# Design review: a nanobody against a Eubacteriales tail assembly chaperone

Target, a tail assembly chaperone from Eubacteriales (possibly one domain of it): MMELTIKGQVYQFNFGMGFLREINKQTNMPVDGLPGVKKDVGFRYALMNLVNGDPDALVNILDVANKGQDPRVTRNILDDYIDDEDTDIDELTDTVMGFLENANATKKATNEIVETLEKEKQKMEAEEARKRELMA

Starting binder, a 119-residue nanobody: QVQLVESGGGLVQAGGSLRLSCGASGTISSRSYRGWYRQASGKQRELVASIGRLGKTKYADSVKGRFTISRDNAKNTVYLQMNSLKPEDTAVYYCKAIQYEPDERYEYWGQGTQVTVSS

Co-folded model of the target and the binder:
Amino acid sequence: MMELTIKGQVYQFNFGMGFLREINKQTNMPVDGLPGVKKDVGFRYALMNLVNGDPDALVNILDVANKGQDPRVTRNILDDYIDDEDTDIDELTDTVMGFLENANATKKATNEIVETLEKEKQKMEAEEARKRELMA
Amino acid sequence: QVQLVESGGGLVQAGGSLRLSCGASGTISSRSYRGWYRQASGKQRELVASIGRLGKTKYADSVKGRFTISRDNAKNTVYLQMNSLKPEDTAVYYCKAIQYEPDERYEYWGQGTQVTVSS
Repeated sequence: MMELTIKGQVYQFNFGMGFLREINKQTNMPVDGLPGVKKDVGFRYALMNLVNGDPDALVNILDVANKGQDPRVTRNILDDYIDDEDTDIDELTDTVMGFLENANATKKATNEIVETLEKEKQKMEAEEARKRELMA
Repeated sequence: QVQLVESGGGLVQAGGSLRLSCGASGTISSRSYRGWYRQASGKQRELVASIGRLGKTKYADSVKGRFTISRDNAKNTVYLQMNSLKPEDTAVYYCKAIQYEPDERYEYWGQGTQVTVSS
């Protein structure tokens, strides 16, 4: 279980089924070909925002992962932690990604998303390189 | 059994270049955080360069513009290209990796490789 110490207090963050259930409820979308049926996709959106460097994604993920833990962290405490100049956002993101990639509930979806984003990035870089060669 | 093996150290004249390699074996993910640290005689170990799970790199101020960290995921190997070497860069260079399990975070260190820069 991931831990953070904020102003001397240790908080715990669980990336289990409770986390997955709660974060998936945040966003849903229609399922193609099945009118009136919706699919909860909140984890995928939260993870995409995290990978793109959105600090609000960190607050959202940590808030949800702390639900059901004692002590409970407030959003104000998380916001202040993120705003603190001594907080290394990149290290925090790397830590959250590490736990998401290895927790049973989240590892398959996390690794699939990371692979997809890496492939898309490589495609965009190859297209830009090809455009440069054609313009030269 | 997890192992990190550094290579590429040696003796070089000031202004020269070296390329360090850190190969990982066992269950260490090729995407794991990798850091190069160095320890000069009588000093504390310090971060030189690192590369995170998302590819973000960091450098100590003393090596910015001279050193470059890179990763080859297919070989599970991280490199440190060291250019414009100075006598102050003389140290033992250590590779660090961070492995995650569902409940735990582990730090692994290599045995180190000596870099000596003569004036």

The site is largely helical and rich in acidic residues. Binder R31 in CDR1 and R53 in CDR2 form salt bridges with target E101, while K56 and K58, also in CDR2, pair with target D90 and D88 respectively. Binder L54 rests against target V51 and M97. From CDR3, Y100 lies across target T95, G98, F99 and N102, and binder D103 shares a backbone hydrogen bond with target M1.

Numbering is sequential along each chain and follows no antibody scheme. All structures and binding changes are computational predictions, not observations. Each mutant is made from the parent, the best design so far, and compared with it.

## L54F, Y100W and P102Y

The predicted effect of L54F, Y100W and P102Y on binding, judged against the parent, is a large reduction. The replacements enlarge two packing residues, L54 and Y100, along with a CDR3 proline that only grazes the target. The mutant has no reliable bound pose. Crowding is plausible, but no single replacement can be blamed.

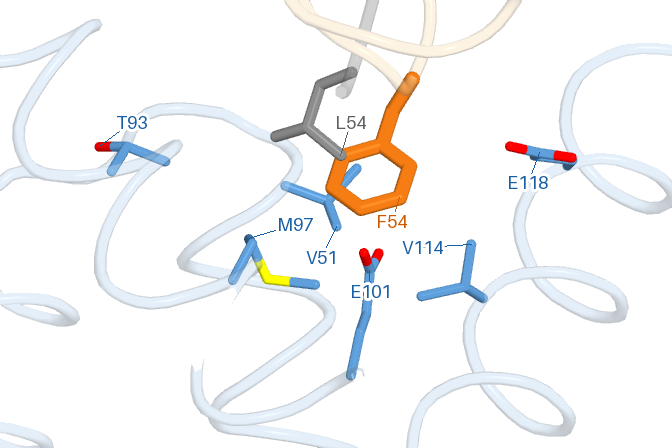
Binder L54F near target V51, M97 and V114, with the old side chain in gray, the new one in orange and the target's residues in blue. Each close-up shows one of several predicted models, with close polar atoms joined by dashes; the text counts only contacts that most of the models share.

## K58L and Y100G

Expected effect on affinity, K58L with Y100G: strongly detrimental. Leucine cannot form the lysine's salt bridge to target D88, and glycine has no side chain to cover target T95, G98 and F99. With both features gone, the binder cannot be placed with confidence.

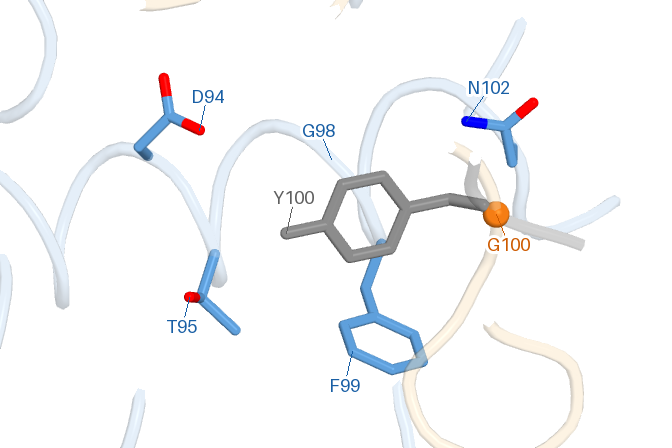
Binder Y100G, laid onto the parent's pose, beside target T95, G98, F99 and N102.

## Y100L

According to the structural model, Y100L sharply decreases binding to the target. This replacement alone leaves the complex without a dependable pose. Target G98 has no side chain, so the helix probably offers a shallow surface there that suits a flat ring better than a branched leucine. The loss of the hydroxyl may also count.

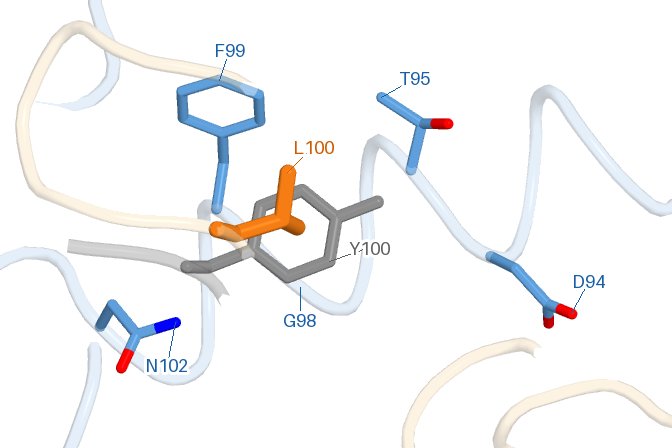
Binder Y100L beside target D94, T95, G98, F99 and N102.

## R31K, G52Q and K56R

According to the prediction, the R31K, G52Q and K56R mutant binds far worse than the parent. Positions 31 and 56 keep the charges that pair with target E101 and D90 in the parent, yet no convincing pose emerges. Their altered reach may matter, as may the glutamine added in CDR2 where G52 just brushes target D94.

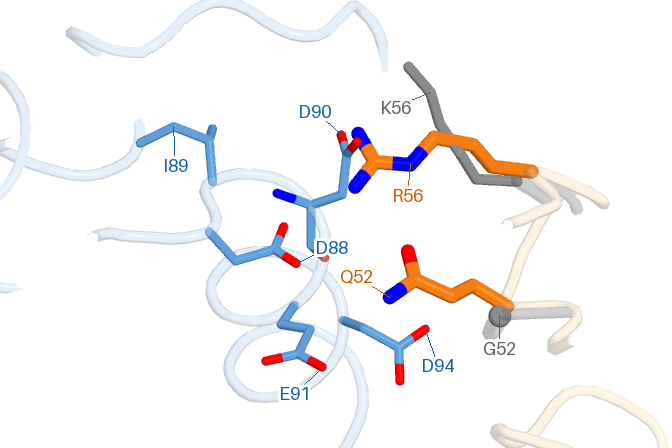
Binder K56R and G52Q, superimposed on the parent's pose, near target D88, D90, E91 and D94.

## R53K and Y100Q

The computed effect of R53K and Y100Q on binding is a large reduction. In the parent, R53 pairs with target E101, makes a backbone hydrogen bond with target D94 and lies along target M97 and G98. Lysine keeps the charge without arginine's broad, flat tip, and glutamine removes the ring at 100. The resulting pose is uncertain, and either change could be responsible.

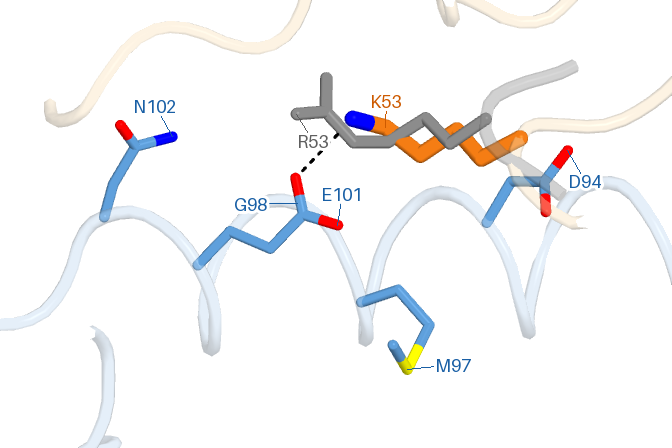
Binder R53K among target D94, M97, G98 and E101.

## Y100R, P102V and E104H

Predicted effect on affinity, Y100R with P102V and E104H: strongly detrimental. Binder P102 and E104 hardly reach the target, so the tyrosine is the main contact replaced. No trustworthy pose results, as with Y100L, although losing the proline could also reshape CDR3.

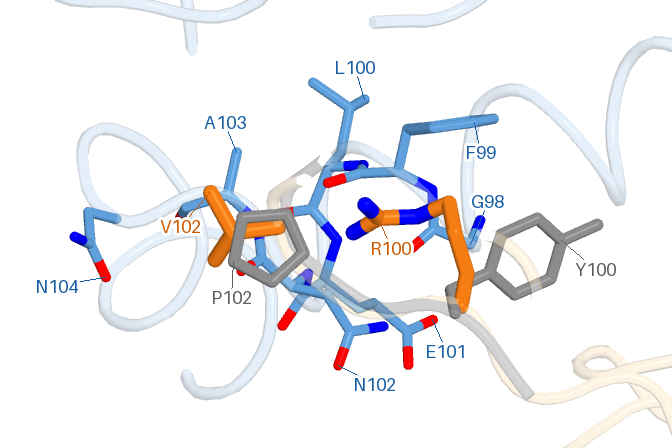
Binder Y100R and P102V, laid onto the parent's pose, beside target G98, F99, N102 and A103.

## G52Y

According to the structural model, G52Y increases binding to the target. Where glycine scarcely meets target D94, tyrosine packs against both D90 and D94, apparently filling unused space along the helix.

Other contacts shift too. Binder R53 gains a salt bridge to target D94 and trades its packing on target D94 and G98 for packing on E101. Binder L54 gains a backbone hydrogen bond to target K121, while binder R31 loses its salt bridge to target E101. This mutant replaces the starting design as the parent.

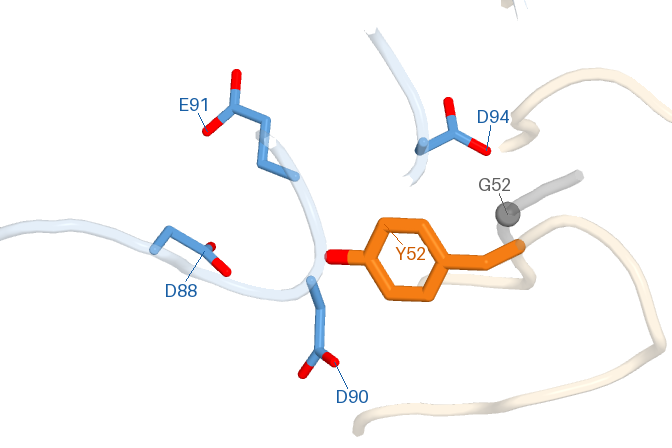
Binder G52Y beside target D88, D90, E91 and D94.

## Y52N

According to the prediction, the Y52N mutant binds far worse than the parent. Asparagine is probably too short to span target D90 and D94 as the ring does, and no reliable pose remains. Lost packing cannot be the whole explanation, because the starting design adopts a pose with only glycine here.

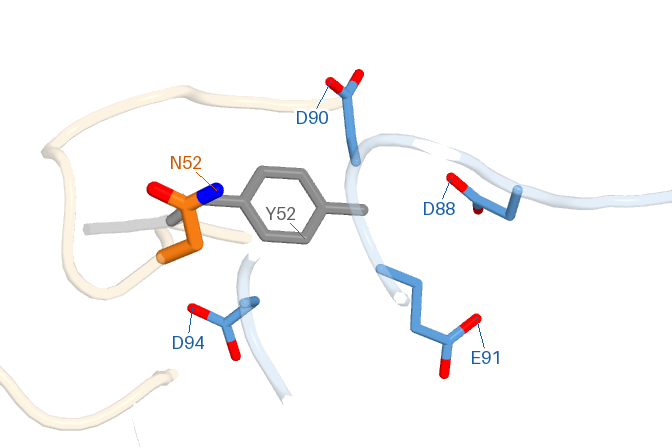
Binder Y52N beside target D88, D90, E91 and D94.

## Y52K and Y100W

The modelled effect of Y52K and Y100W on binding, judged against the parent, is a large reduction. Lysine complements the charge of target D90 and D94 but gives up the ring that covers them. Tryptophan is aromatic, but bulkier than Y100, which in this parent also hydrogen-bonds to target D94. The binder's placement becomes uncertain, and the two effects cannot be separated.

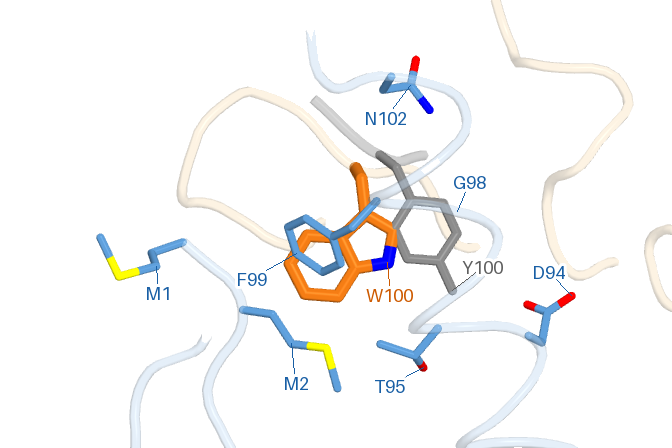
Binder Y100W, superimposed on the parent's pose, near target D94, T95, G98 and F99.

## E101T and E104A

Expected effect on affinity, E101T with E104A: beneficial. Both CDR3 positions only skim the surface around target F99, before and after, so direct contacts do not explain the gain. Removing two negative charges may ease repulsion from the acidic site. Both replacements join G52Y in the parent.

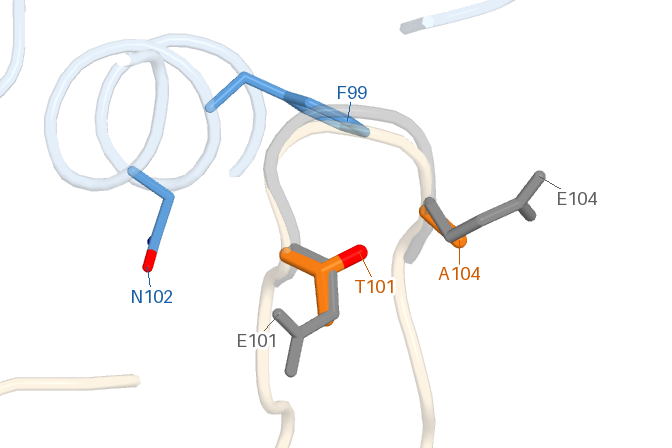
Binder E101T and E104A near target F99 and N102.

## R31D, K56R and T101I

According to the structural model, combining R31D, K56R and T101I greatly decreases binding. In the current parent, R31 forms salt bridges with target E115 and E118, hydrogen-bonds to N111 and packs against V114. Aspartate holds no stable contact, presumably because those glutamates repel it.

Binder R56 still pairs with target D90 but no longer packs against it, and binder I101 stays peripheral. Elsewhere, binder L54 loses its packing on target L117, and binder K58 its salt bridge to target D90. The charge reversal is the likeliest cause, though it is not tested alone.

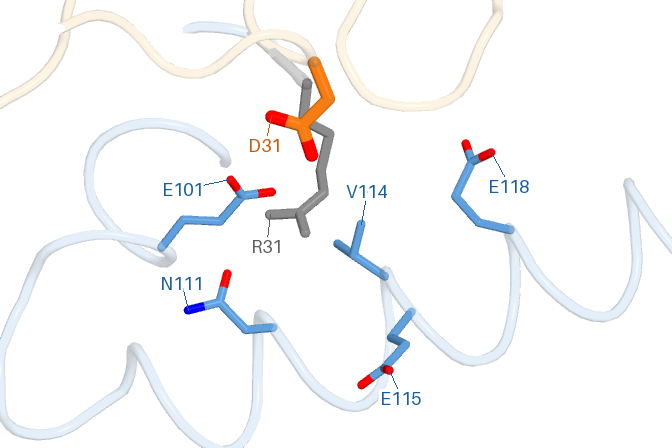
Binder R31D near target N111, V114, E115 and E118.

## G55N, K58Y and Y100R

According to the prediction, the G55N, K58Y and Y100R mutant binds far worse than the parent. It gives up the lysine that bridges target D88 and D90, as well as the ring over target T95, G98 and F99. Binder G55, only lightly touching target K121, has little contact to lose. No credible pose is found.

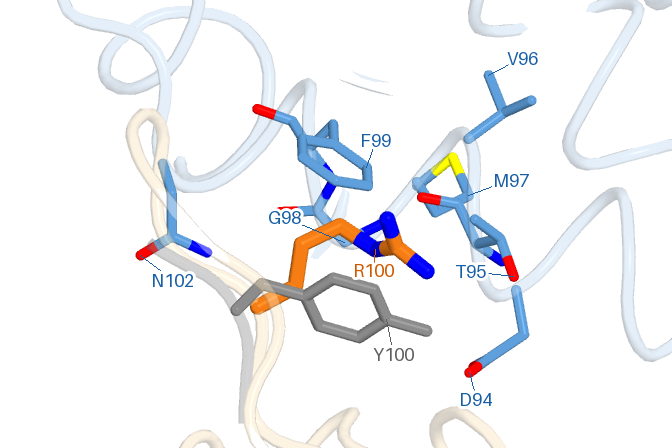
Binder Y100R, laid onto the parent's pose, beside target D94, T95, G98 and F99.

## R31N and Y33K

The predicted effect of R31N and Y33K on binding is a reduction. Asparagine retains only a faint contact with target E118 from the arginine's network. Nearby in CDR1, K33 packs and pairs with target E91, and binder Y52 gains a hydrogen bond to that glutamate. However, binder R105 loses its own salt bridge to target E91, so the new pairing may be more an exchange than an addition.

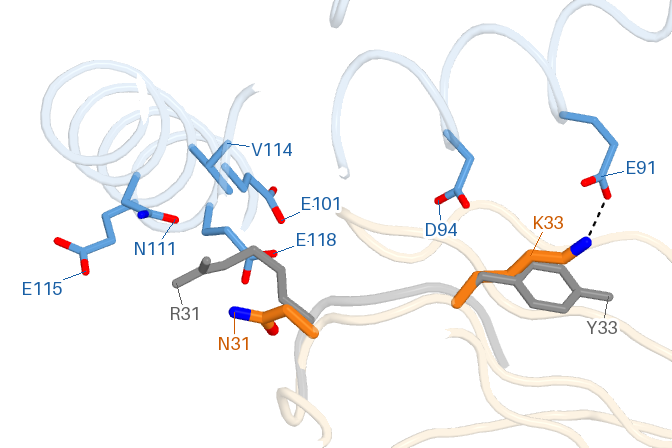
Binder R31N and Y33K with target E91, D94, V114, E115 and E118.

## Y33F, G55F and P102A

Computed effect on affinity, Y33F with G55F and P102A: beneficial. Binder F55 extends the CDR2 contact onto target E118 and Q122. Binder F33 makes a backbone hydrogen bond to target D94, which the tyrosine hardly touches, while A102 gives up the proline's packing on target N102.

Binder R31 and R53 add packing on target E115 and V114 respectively, and binder L54 adds a backbone hydrogen bond to target E118. Broader coverage of this helical stretch plausibly explains the gain, though no replacement is isolated. All three are carried into the parent.

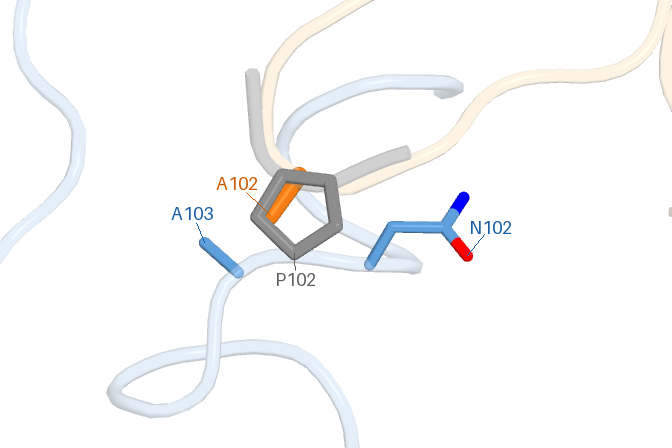
Binder P102A beside target N102 and A103.

## R31N, F33K and Y52G

According to the structural model, combining R31N, F33K and Y52G decreases binding to the target. Binder N31 hydrogen-bonds to target E101 and N111 in place of the arginine's contacts with V114, E115 and E118. Position 33 trades its hydrogen bond to target D94 for a salt bridge with E91, and glycine at 52 uncovers target D90 and D94.

Also lost are the binder's K58 salt bridge to target D90, its N73 hydrogen bond to target E118 and its Y100 packing on target D94. The new polar contacts appear insufficient to compensate, and the parent stands.

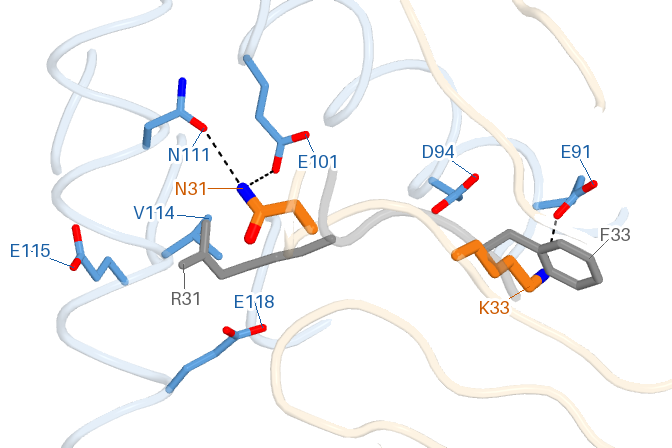
Binder R31N and F33K with target E91, D94, E101, N111 and E118.

## Combined replacements: Y33F, G52Y, G55F, E101T, P102A and E104A

The best design overall has a confidently modelled interface and is predicted to bind far better than the starting nanobody.

Final sequence: QVQLVESGGGLVQAGGSLRLSCGASGTISSRSFRGWYRQASGKQRELVASIYRLFKTKYADSVKGRFTISRDNAKNTVYLQMNSLKPEDTAVYYCKAIQYTADARYEYWGQGTQVTVSS

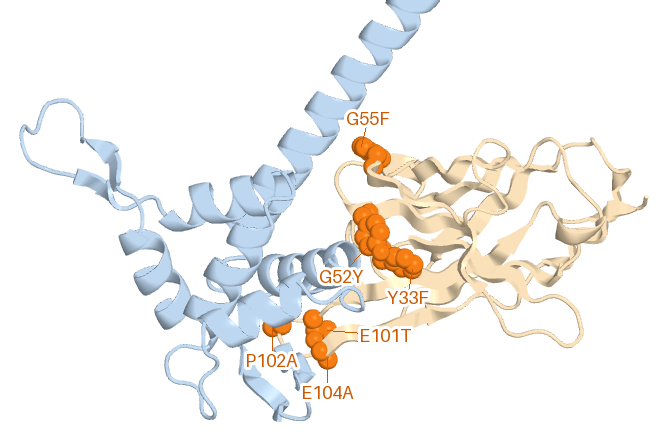
The whole final complex, with the target in pale blue, the binder in pale orange and the side chains that differ from the start as orange spheres.

## What this target wants from a binder

The predictions favor aromatic rings against the helices, surrounded by positive charges. Tyrosine at binder positions 52 and 100 has the clearest support, since each is tested by single replacement. The first covers target D90 and D94, and the second target D94, T95, G98 and F99. Binder L54 and F55 extend the interface around target E118, although F55, like F33 and A102, is supported only as part of a group.

Basic side chains meet the target's acids throughout. Binder R31 and framework R71 pair with target E118, binder R53 with target D94 and E101, binder K56 with target D90, binder K58 with target D88 and D90, and binder R105 with target E91. Neutral residues at binder 101 and 104 are jointly preferred to glutamates.

The predictions argue against replacing either key tyrosine and, on evidence from combined replacements, against shortening R31, reversing its charge or removing the charge of K58. Extra positive charge is no sure remedy: every mutant that puts lysine or arginine in place of a ring at 33, 52 or 100, always alongside other changes, is predicted to bind worse.